The target was the Regulator of ribonuclease activity B domain-containing protein from Mucilaginibacter.

Target sequence: MANTKQNTVFTKEHYENEIHLEVNQDVLKRIYSDGIEPTDQLPVNFFFVTDTEDKATLFRDYLCGNYPQYTEIEVWDYDEHFEIRGFSSPVLMEIEAINQWNQIMWDAGYQYDCILDGWEVEGR

Starting binder sequence: RRPPTPAERRRRRALREALRELREHVTSPDDPLEIEVMDYRFTLYAPPEGGTADVEISGPGRTYYVARPLR

Predicted complex (target, then binder):
Amino acid sequence: MANTKQNTVFTKEHYENEIHLEVNQDVLKRIYSDGIEPTDQLPVNFFFVTDTEDKATLFRDYLCGNYPQYTEIEVWDYDEHFEIRGFSSPVLMEIEAINQWNQIMWDAGYQYDCILDGWEVEGR
Amino acid sequence: RRPPTPAERRRRRALREALRELREHVTSPDDPLEIEVMDYRFTLYAPPEGGTADVEISGPGRTYYVARPLR
Repeated sequence: MANTKQNTVFTKEHYENEIHLEVNQDVLKRIYSDGIEPTDQLPVNFFFVTDTEDKATLFRDYLCGNYPQYTEIEVWDYDEHFEIRGFSSPVLMEIEAINQWNQIMWDAGYQYDCILDGWEVEGR
Repeated sequence: RRPPTPAERRRRRALREALRELREHVTSPDDPLEIEVMDYRFTLYAPPEGGTADVEISGPGRTYYVARPLR
């Protein structure tokens, strides 16, 4: 059950200003240098961060319910924060697909006060 | 919920340390910052507009291409 009335870590200012989609082309360029092509589809390893276990658990449940094809969605307890990590269904290794996926995940995290703290793809 | 393994904690800590070093150094795509922790090499390129780093992580038999915020 989502409750976004009071975001404390993923503020409106952060949501509006810090997605930084422009870096994704640079990361894709490195992916392509490994022989991966824009027509390839790969799972994306994602990482969300939040301040309480309750928020992390709610977001993990949301992801499991709304993205049944996503795998290994887990809440990890780090130092002074919680991380929700997992793997997406395969995403086309092309800039528009990556940016769309990034935006969708950014927006979903905002609803649960969980900040998308990066993504990665395993190369060859 | 489960805790990360010790190896996963070390990789996460090493990445945070590496990103901190990027903030303290002037880097460029032609002169990236390289740091090694355990069996992993982290190559951090200058962020194109600040805020999020383009990172390559190389380990035993694997390479990861990574977008990560600098904070």

All structures and changes in binding described here were predicted by computation, and none was measured in an experiment.

## Round 1: The first helix

Arg9Lys + Arg16Tyr scored below the starting design, which remained the reference. Both binder arginines had only grazed the target; Lys9 stayed peripheral, and Tyr16 found no steady partner. The cost may have been indirect, since binder Arg11 lost its salt bridge to target Glu120 and the binder's third strand lost packing against target Val23 and Asp26.

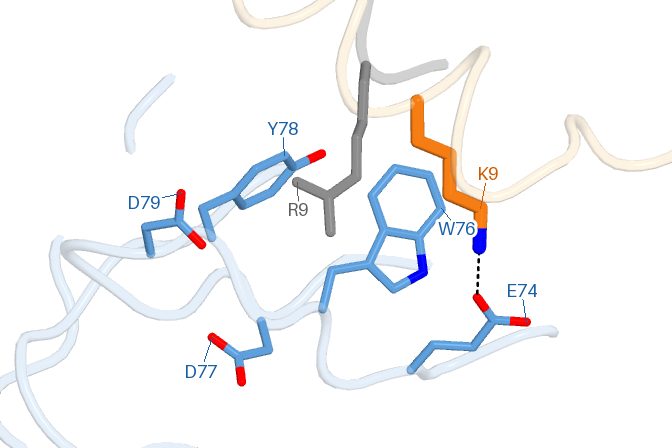
Arg9Lys is shown with the old side chain in gray, the new one in orange, and target Glu74, Trp76, Asp77, Tyr78 and Asp79 in blue. Here and below, any dashes link polar atoms that lie close in one sampled model; a bond that most other predictions lack is treated as absent in the text.

## Round 2: Positions 2 and 57

Predicted binding was essentially unchanged by Arg2Lys + Ile57Tyr, so the reference stood. In the N-terminal loop, binder Arg2 had formed a salt bridge with target Glu74, touched Trp76 and made a backbone hydrogen bond with Val75. Lysine kept only packing against target Glu74. On the third strand, the previously idle position 57 gained a hydrogen bond to target Glu120, perhaps offsetting that loss.

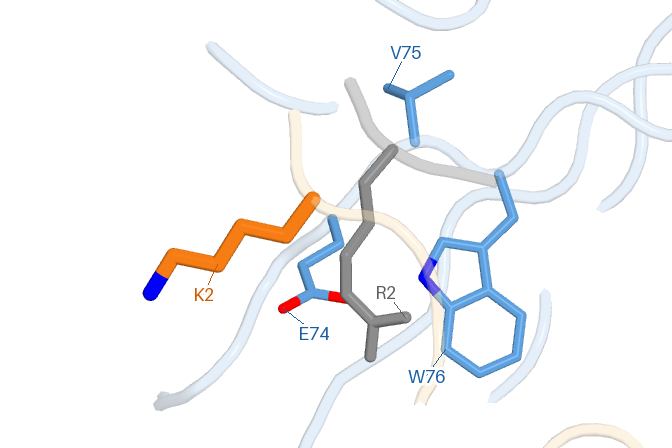
Arg2Lys is shown with target Glu74, Val75 and Trp76.

## Round 3: The third strand

Thr52Val + Asp54Ile was predicted to be advantageous and became the reference. The contacts did not readily explain why. Valine touched target Val23 less than threonine had, and isoleucine gave up the aspartate's salt bridge to target Arg30 and its contacts with Asp26 and Val27. Binder Pro47 did settle against target Val23. Both new residues suit β-strands, so a steadier binder sheet was one possibility.

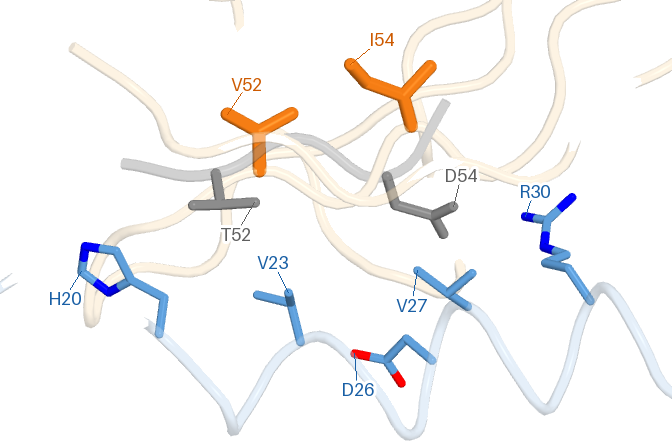
Thr52Val + Asp54Ile is shown with target His20, Val23, Asp26, Val27 and Arg30.

## Round 4: Neighboring tyrosines

Tyr64Phe + Tyr65Phe was predicted to be tolerated, with no clear gain, and was not carried forward. These fourth-strand rings kept their partners: target Glu120 and Glu122 for position 64, and target Arg30, Ile31, Asp34 and Gly123 for position 65. Phenylalanine is tyrosine without the hydroxyl, so the hydroxyls appeared dispensable in this pose.

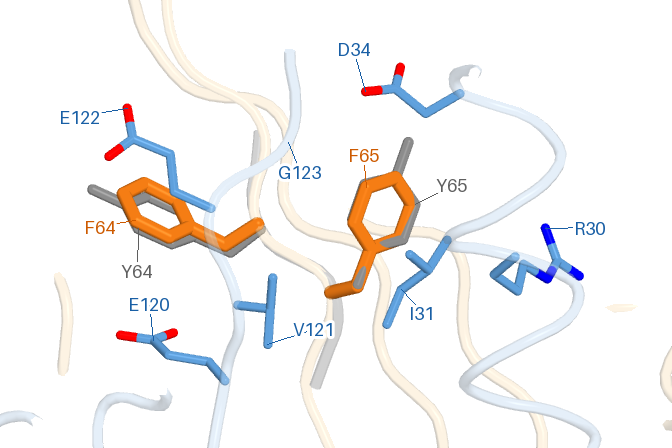
Tyr64Phe + Tyr65Phe is shown with target Arg30, Ile31, Asp34 and Glu120 through Gly123.

## Round 5: Positions 3, 11 and 53

Pro3Met + Arg11Tyr + Ala53Leu gave a poorer predicted binder and was dropped. Binder Met3 reached target Asp77 from the N-terminal loop, while Leu53 on the third strand made no lasting contact. In the helix, tyrosine could not reproduce the arginine's salt bridge to target Glu120. Losing that charge pair was a plausible cause, though it was not tested alone.

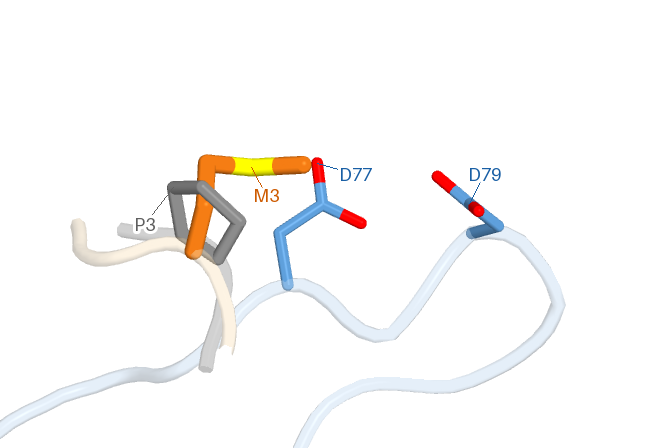
Pro3Met is shown with target Asp77 and Asp79.

## Round 6: Near both ends

Arg2Glu + Leu70Tyr scored about level with the reference, which was retained. Glutamate lost all the arginine's contacts, including the salt bridge to target Glu74 and backbone hydrogen bonds to Val75 and Asp77. Binder position 70, on the fourth strand, had no steady partner before or after. That even a charge reversal passed suggested that binder Arg2 mattered less than its contacts implied.

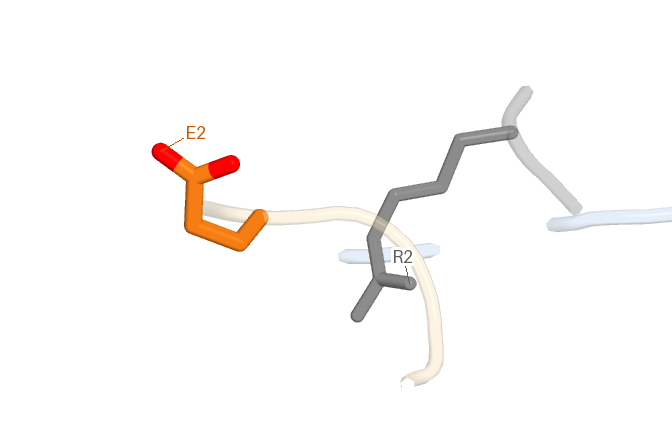
Arg2Glu is shown with the old binder laid onto the new pose and no target residue near enough to draw.

## Round 7: Positions 8, 12 and 66

Predicted binding was reduced by Glu8Lys + Arg12Gln + Val66Arg, and the reference stayed. In the binder's helix, Glu8 had rested against target Trp76, whereas lysine brought a positive charge near target Arg85. Gln12 lost the arginine's salt bridges to target Glu83 and Asp117 and its hydrogen bond to His81. On the fourth strand, Arg66 lost the valine's contact with target Glu120. Any of these could have contributed.

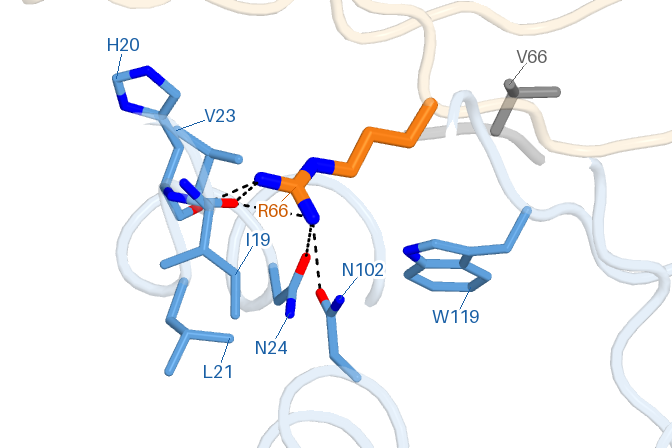
Val66Arg is shown with target residues including His20, Val23, Asn24, Asn102 and Trp119.

## Round 8: Positions 2 and 50

Arg2Ile + Gly50Gln was inferior by the score and was set aside. Isoleucine kept the backbone hydrogen bond to target Val75 but could not form a salt bridge with Glu74. Gln50, in the loop before the binder's third strand, merely brushed target His20. Given the tolerance at position 2 in round 6, suspicion fell on losing glycine, which permits backbone angles that other residues adopt poorly.

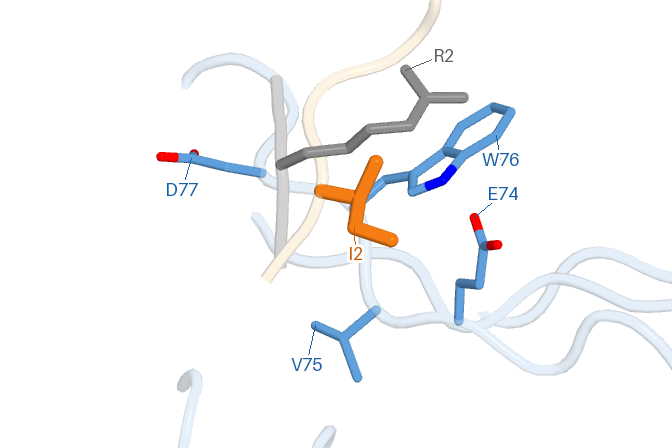
Arg2Ile is shown with target Glu74, Val75, Trp76 and Asp77.

## Round 9: Positions 2 and 49

Arg2Tyr + Glu49Lys scored below the reference and was not kept. Tyrosine preserved the arginine's backbone hydrogen bonds and contact with target Trp76, though not its salt bridge. In the binder's loop, Lys49 removed a negative charge close to target Glu22 but also most of the packing against it. Relieving an apparent repulsion thus did not guarantee a gain.

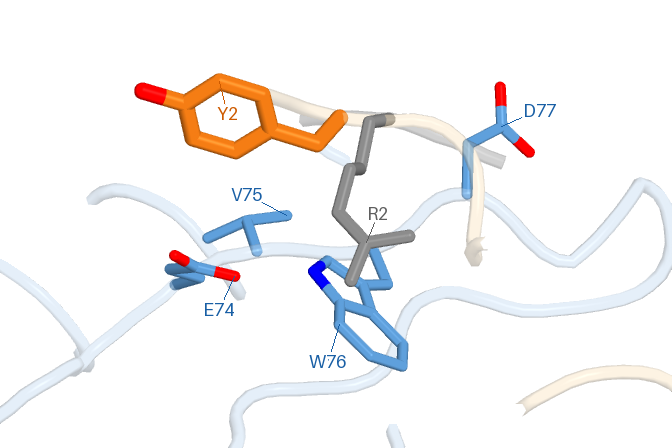
Arg2Tyr is shown with target Glu74 through Asp77.

## Round 10: Positions 51 and 69

Gly51Asn + Pro69Lys left predicted binding about the same, and the reference was unchanged. Binder loop position 51 remained at the fringe, near target His20. On the fourth strand, lysine lost the proline's contact with target Asp117 and found no substitute, suggesting that the proline had contributed little.

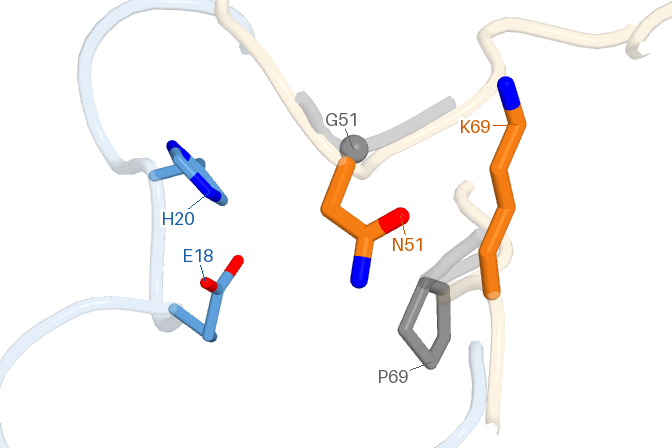
Gly51Asn + Pro69Lys is shown with target Glu18 and His20, the old binder laid onto the new pose.

## Round 11: Positions 3, 55 and 65

Pro3Asn + Val55Gln + Tyr65Asp was predicted to be severely damaging and was discarded. The variant could not be placed reliably on the target, so only the old contacts offered clues. Binder Pro3 had been peripheral, but Val55 had leaned on target Arg30, and Tyr65 had covered target Arg30, Ile31, Asp34 and Gly123. A short, charged aspartate would probably fill that space poorly and repel target Asp34, although the other replacements may have shared the blame.

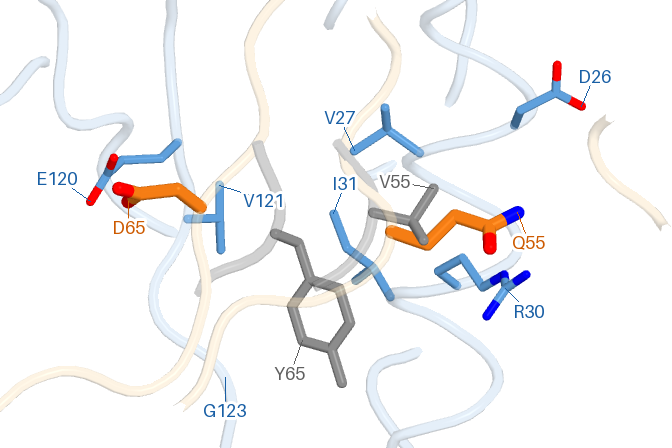
Val55Gln + Tyr65Asp is laid onto the earlier design's pose, with target residues including Arg30, Ile31, Val121 and Gly123.

## Round 12: Positions 43, 64 and 69

Thr43Ser + Tyr64Phe + Pro69Phe was far superior by the score and became the reference. Where proline had touched only target Asp117, binder Phe69 nestled among target His20, Val23, Asn102 and Leu116 through Trp119. It also made a backbone hydrogen bond with target Asp117; unlike proline, phenylalanine has a backbone NH available for strand pairing. On the second strand, Ser43 turned a marginal contact with target Arg30 into a hydrogen bond, while Phe64 kept contact with target Glu122 but not Glu120.

Filling a partly hydrophobic site with Phe69 seemed the likeliest source of the gain, and would fit lysine's lack of effect in round 10, but no variant isolated it.

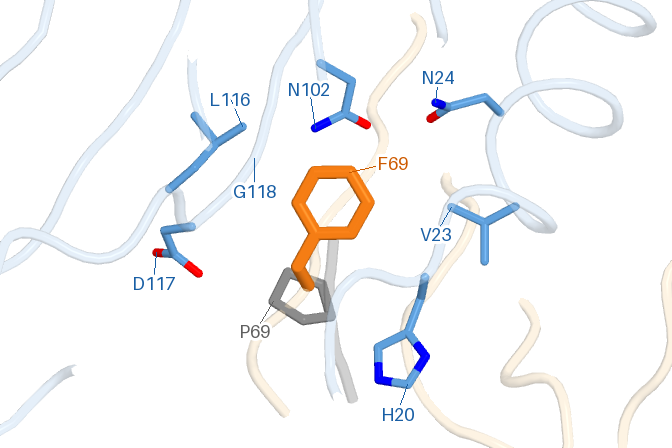
Pro69Phe is shown with target His20, Val23, Asn24, Asn102 and Leu116 through Gly118.

## Round 13: Positions 1 and 56

Predicted binding was improved by Arg1Pro + Glu56Arg, which became the reference. Proline gave up the terminal arginine's salt bridges but still touched target Glu53 and Val75. On the third strand, Glu56 had sat near the like-charged target Glu120. Arginine instead paired with target Asp34, plausibly a better match despite lying against target Arg30.

The pose also shifted. Binder Val52 now met target His20 and Val23, and binder Ile54 met target Asp26. Along the fourth strand, Phe64 moved to target Asp34 and Gly123, and Phe69 to target Phe47 and Gly118, so the benefit may have been spread widely.

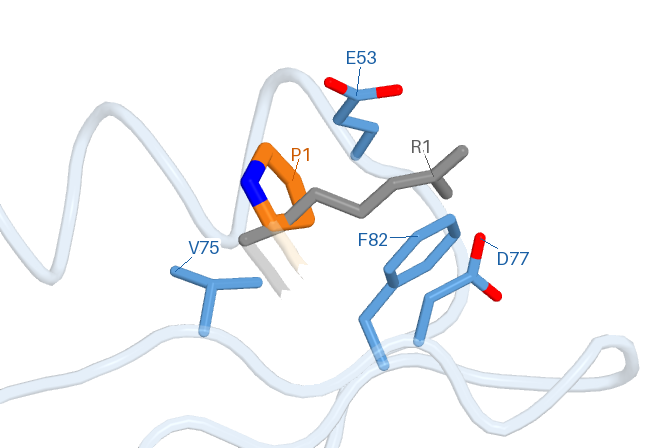
Arg1Pro is shown with target Glu53, Val75, Asp77 and Phe82.

## Round 14: Positions 4, 64 and 69

Pro4Ile + Phe64Ile + Phe69Met scored far below the reference and was dropped. Binder loop position 4 traded target Tyr78 for Trp76. Ile64 kept the backbone hydrogen bond to target Gly123 but lost the ring's packing, and Met69 kept target Gly118 but lost Phe47. Hydrophobicity alone seemed insufficient, perhaps because these surfaces suited broad, flat rings.

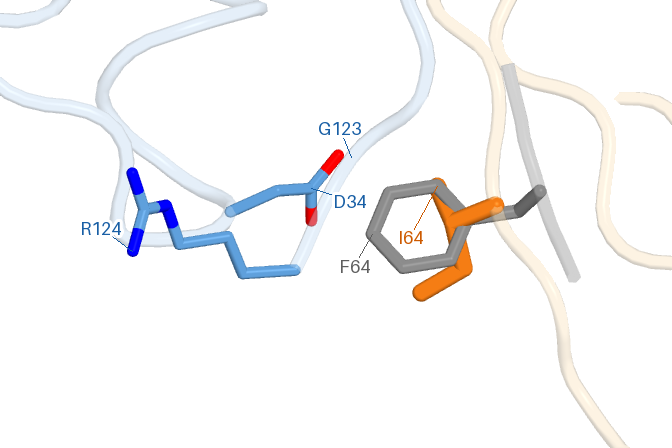
Phe64Ile is shown with target Asp34, Gly123 and Arg124.

## Round 15: Positions 50 and 57

Gly50Pro + Ile57Asp gave a much poorer predicted binder, leaving the reference in place. Proline gained packing and a backbone hydrogen bond with target His20, but the pose shifted and binder Arg12 lost its salt bridge to target Glu83. Ile57 had scarcely reached target Glu120, and aspartate made no steady contact. The harm may have begun within the binder, since proline restricts a loop and aspartate is a poor strand former.

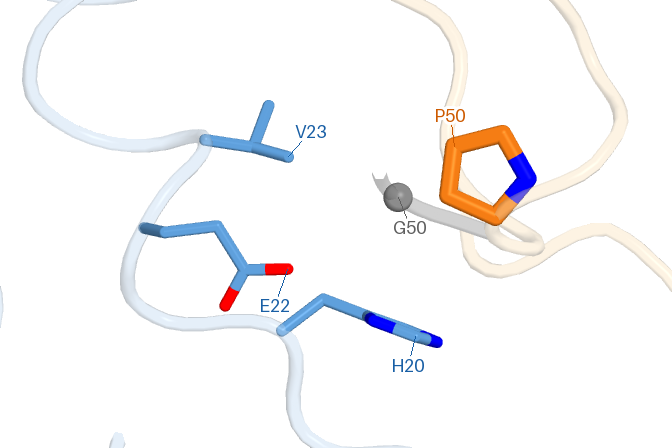
Gly50Pro is shown with target His20, Glu22 and Val23.

## Round 16: Positions 50 and 63

Gly50Pro + Thr63Arg was predicted to be damaging and was not adopted. Both loop residues made new contacts: proline lay against target His20 and Val23, and arginine exchanged the threonine's contact with target Glu122 for a salt bridge to Asp34. However, binder Arg12 again lost target Glu83, and the backbone hydrogen bond to target Gly123 passed from binder Phe64 to Arg63. Local gains apparently came at a price elsewhere.

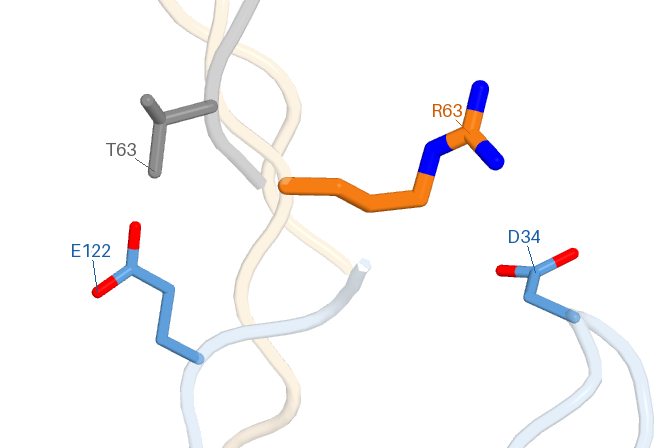
Thr63Arg is shown with target Asp34 and Glu122.

## Round 17: Positions 12 and 69

With Arg12Trp + Phe69Tyr, predicted binding was reduced and the reference held. Tryptophan still touched target Tyr78 but lost the polar links to His81 and Glu83. In a shifted pose, Tyr69 left target Phe47 for a site including Trp106 and Leu116, hydrogen bonding to target Asn102 and the Ile19 backbone. Because tyrosine was well engaged, losing binder Arg12 was a reasonable explanation, though the shift could also have hurt.

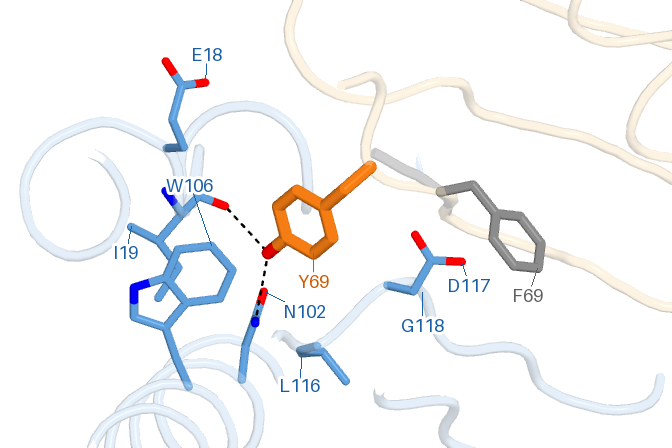
Phe69Tyr is shown with target residues including Ile19, Asn102, Trp106, Leu116 and Asp117.

## Round 18: Positions 8, 64 and 67

Glu8Ile + Phe64Gln + Ala67Ile was far inferior by the score and was discarded. Ile8 preserved the helix's contact with target Trp76, but the binder's fourth strand loosened. Gln64 lost the ring's hold on target Asp34 and Gly123, Ile67 lost the alanine's contact with target Glu120, and Phe69 parted from target Phe47. Removing a ring and adding bulk nearby may together have spoiled the strand's fit.

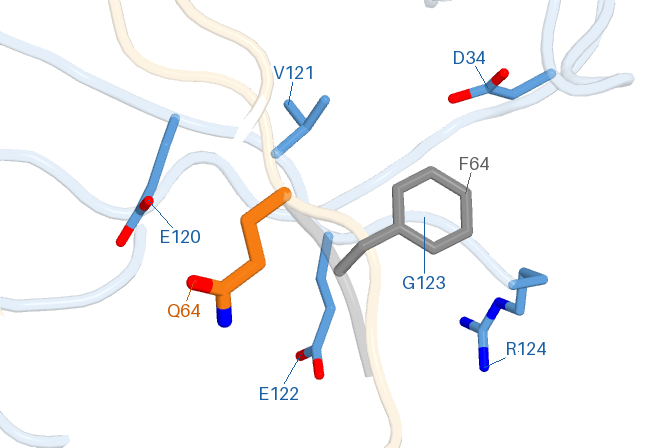
Phe64Gln is shown with target Asp34 and Glu120 through Arg124.

## The resulting design

The best design overall came from round 13. It carried Arg1Pro + Thr43Ser + Thr52Val + Asp54Ile + Glu56Arg + Tyr64Phe + Pro69Phe, scored far above the start and had a confidently predicted interface.

Final binder sequence: PRPPTPAERRRRRALREALRELREHVTSPDDPLEIEVMDYRFSLYAPPEGGVAIVRISGPGRTFYVARFLR

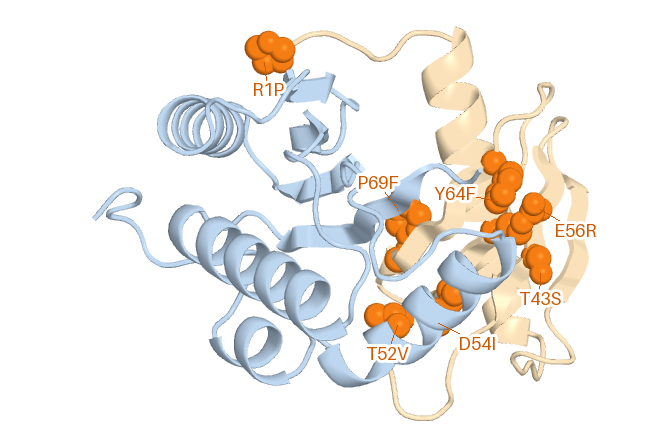
The whole final complex is shown with the target in pale blue, the binder in pale orange and side chains that differ from the start as orange spheres.

The predictions favored a binder whose fourth strand paired, backbone to backbone, with target Asp117 through Gly123, and carried aromatic rings at positions 64, 65 and 69. Beside it, they favored hydrophobic residues at binder positions 52 and 54 against the target surface around Val23 and Val27, and arginine at 56 within reach of target Asp34. In the binder's helix, they favored keeping Arg11 and Arg12 opposite target Glu120 and Glu83. Position 2 appeared more forgiving than its contacts suggested.

The predictions disfavored variants that replaced the fourth strand's rings with aliphatic or polar side chains, removed those helix arginines, replaced binder Gly50 or put aspartate at strand position 57. Because replacements always came in groups, each preference remained an inference. Together they pointed toward preserving the fit of the whole strand and avoiding new local contacts that came at its expense.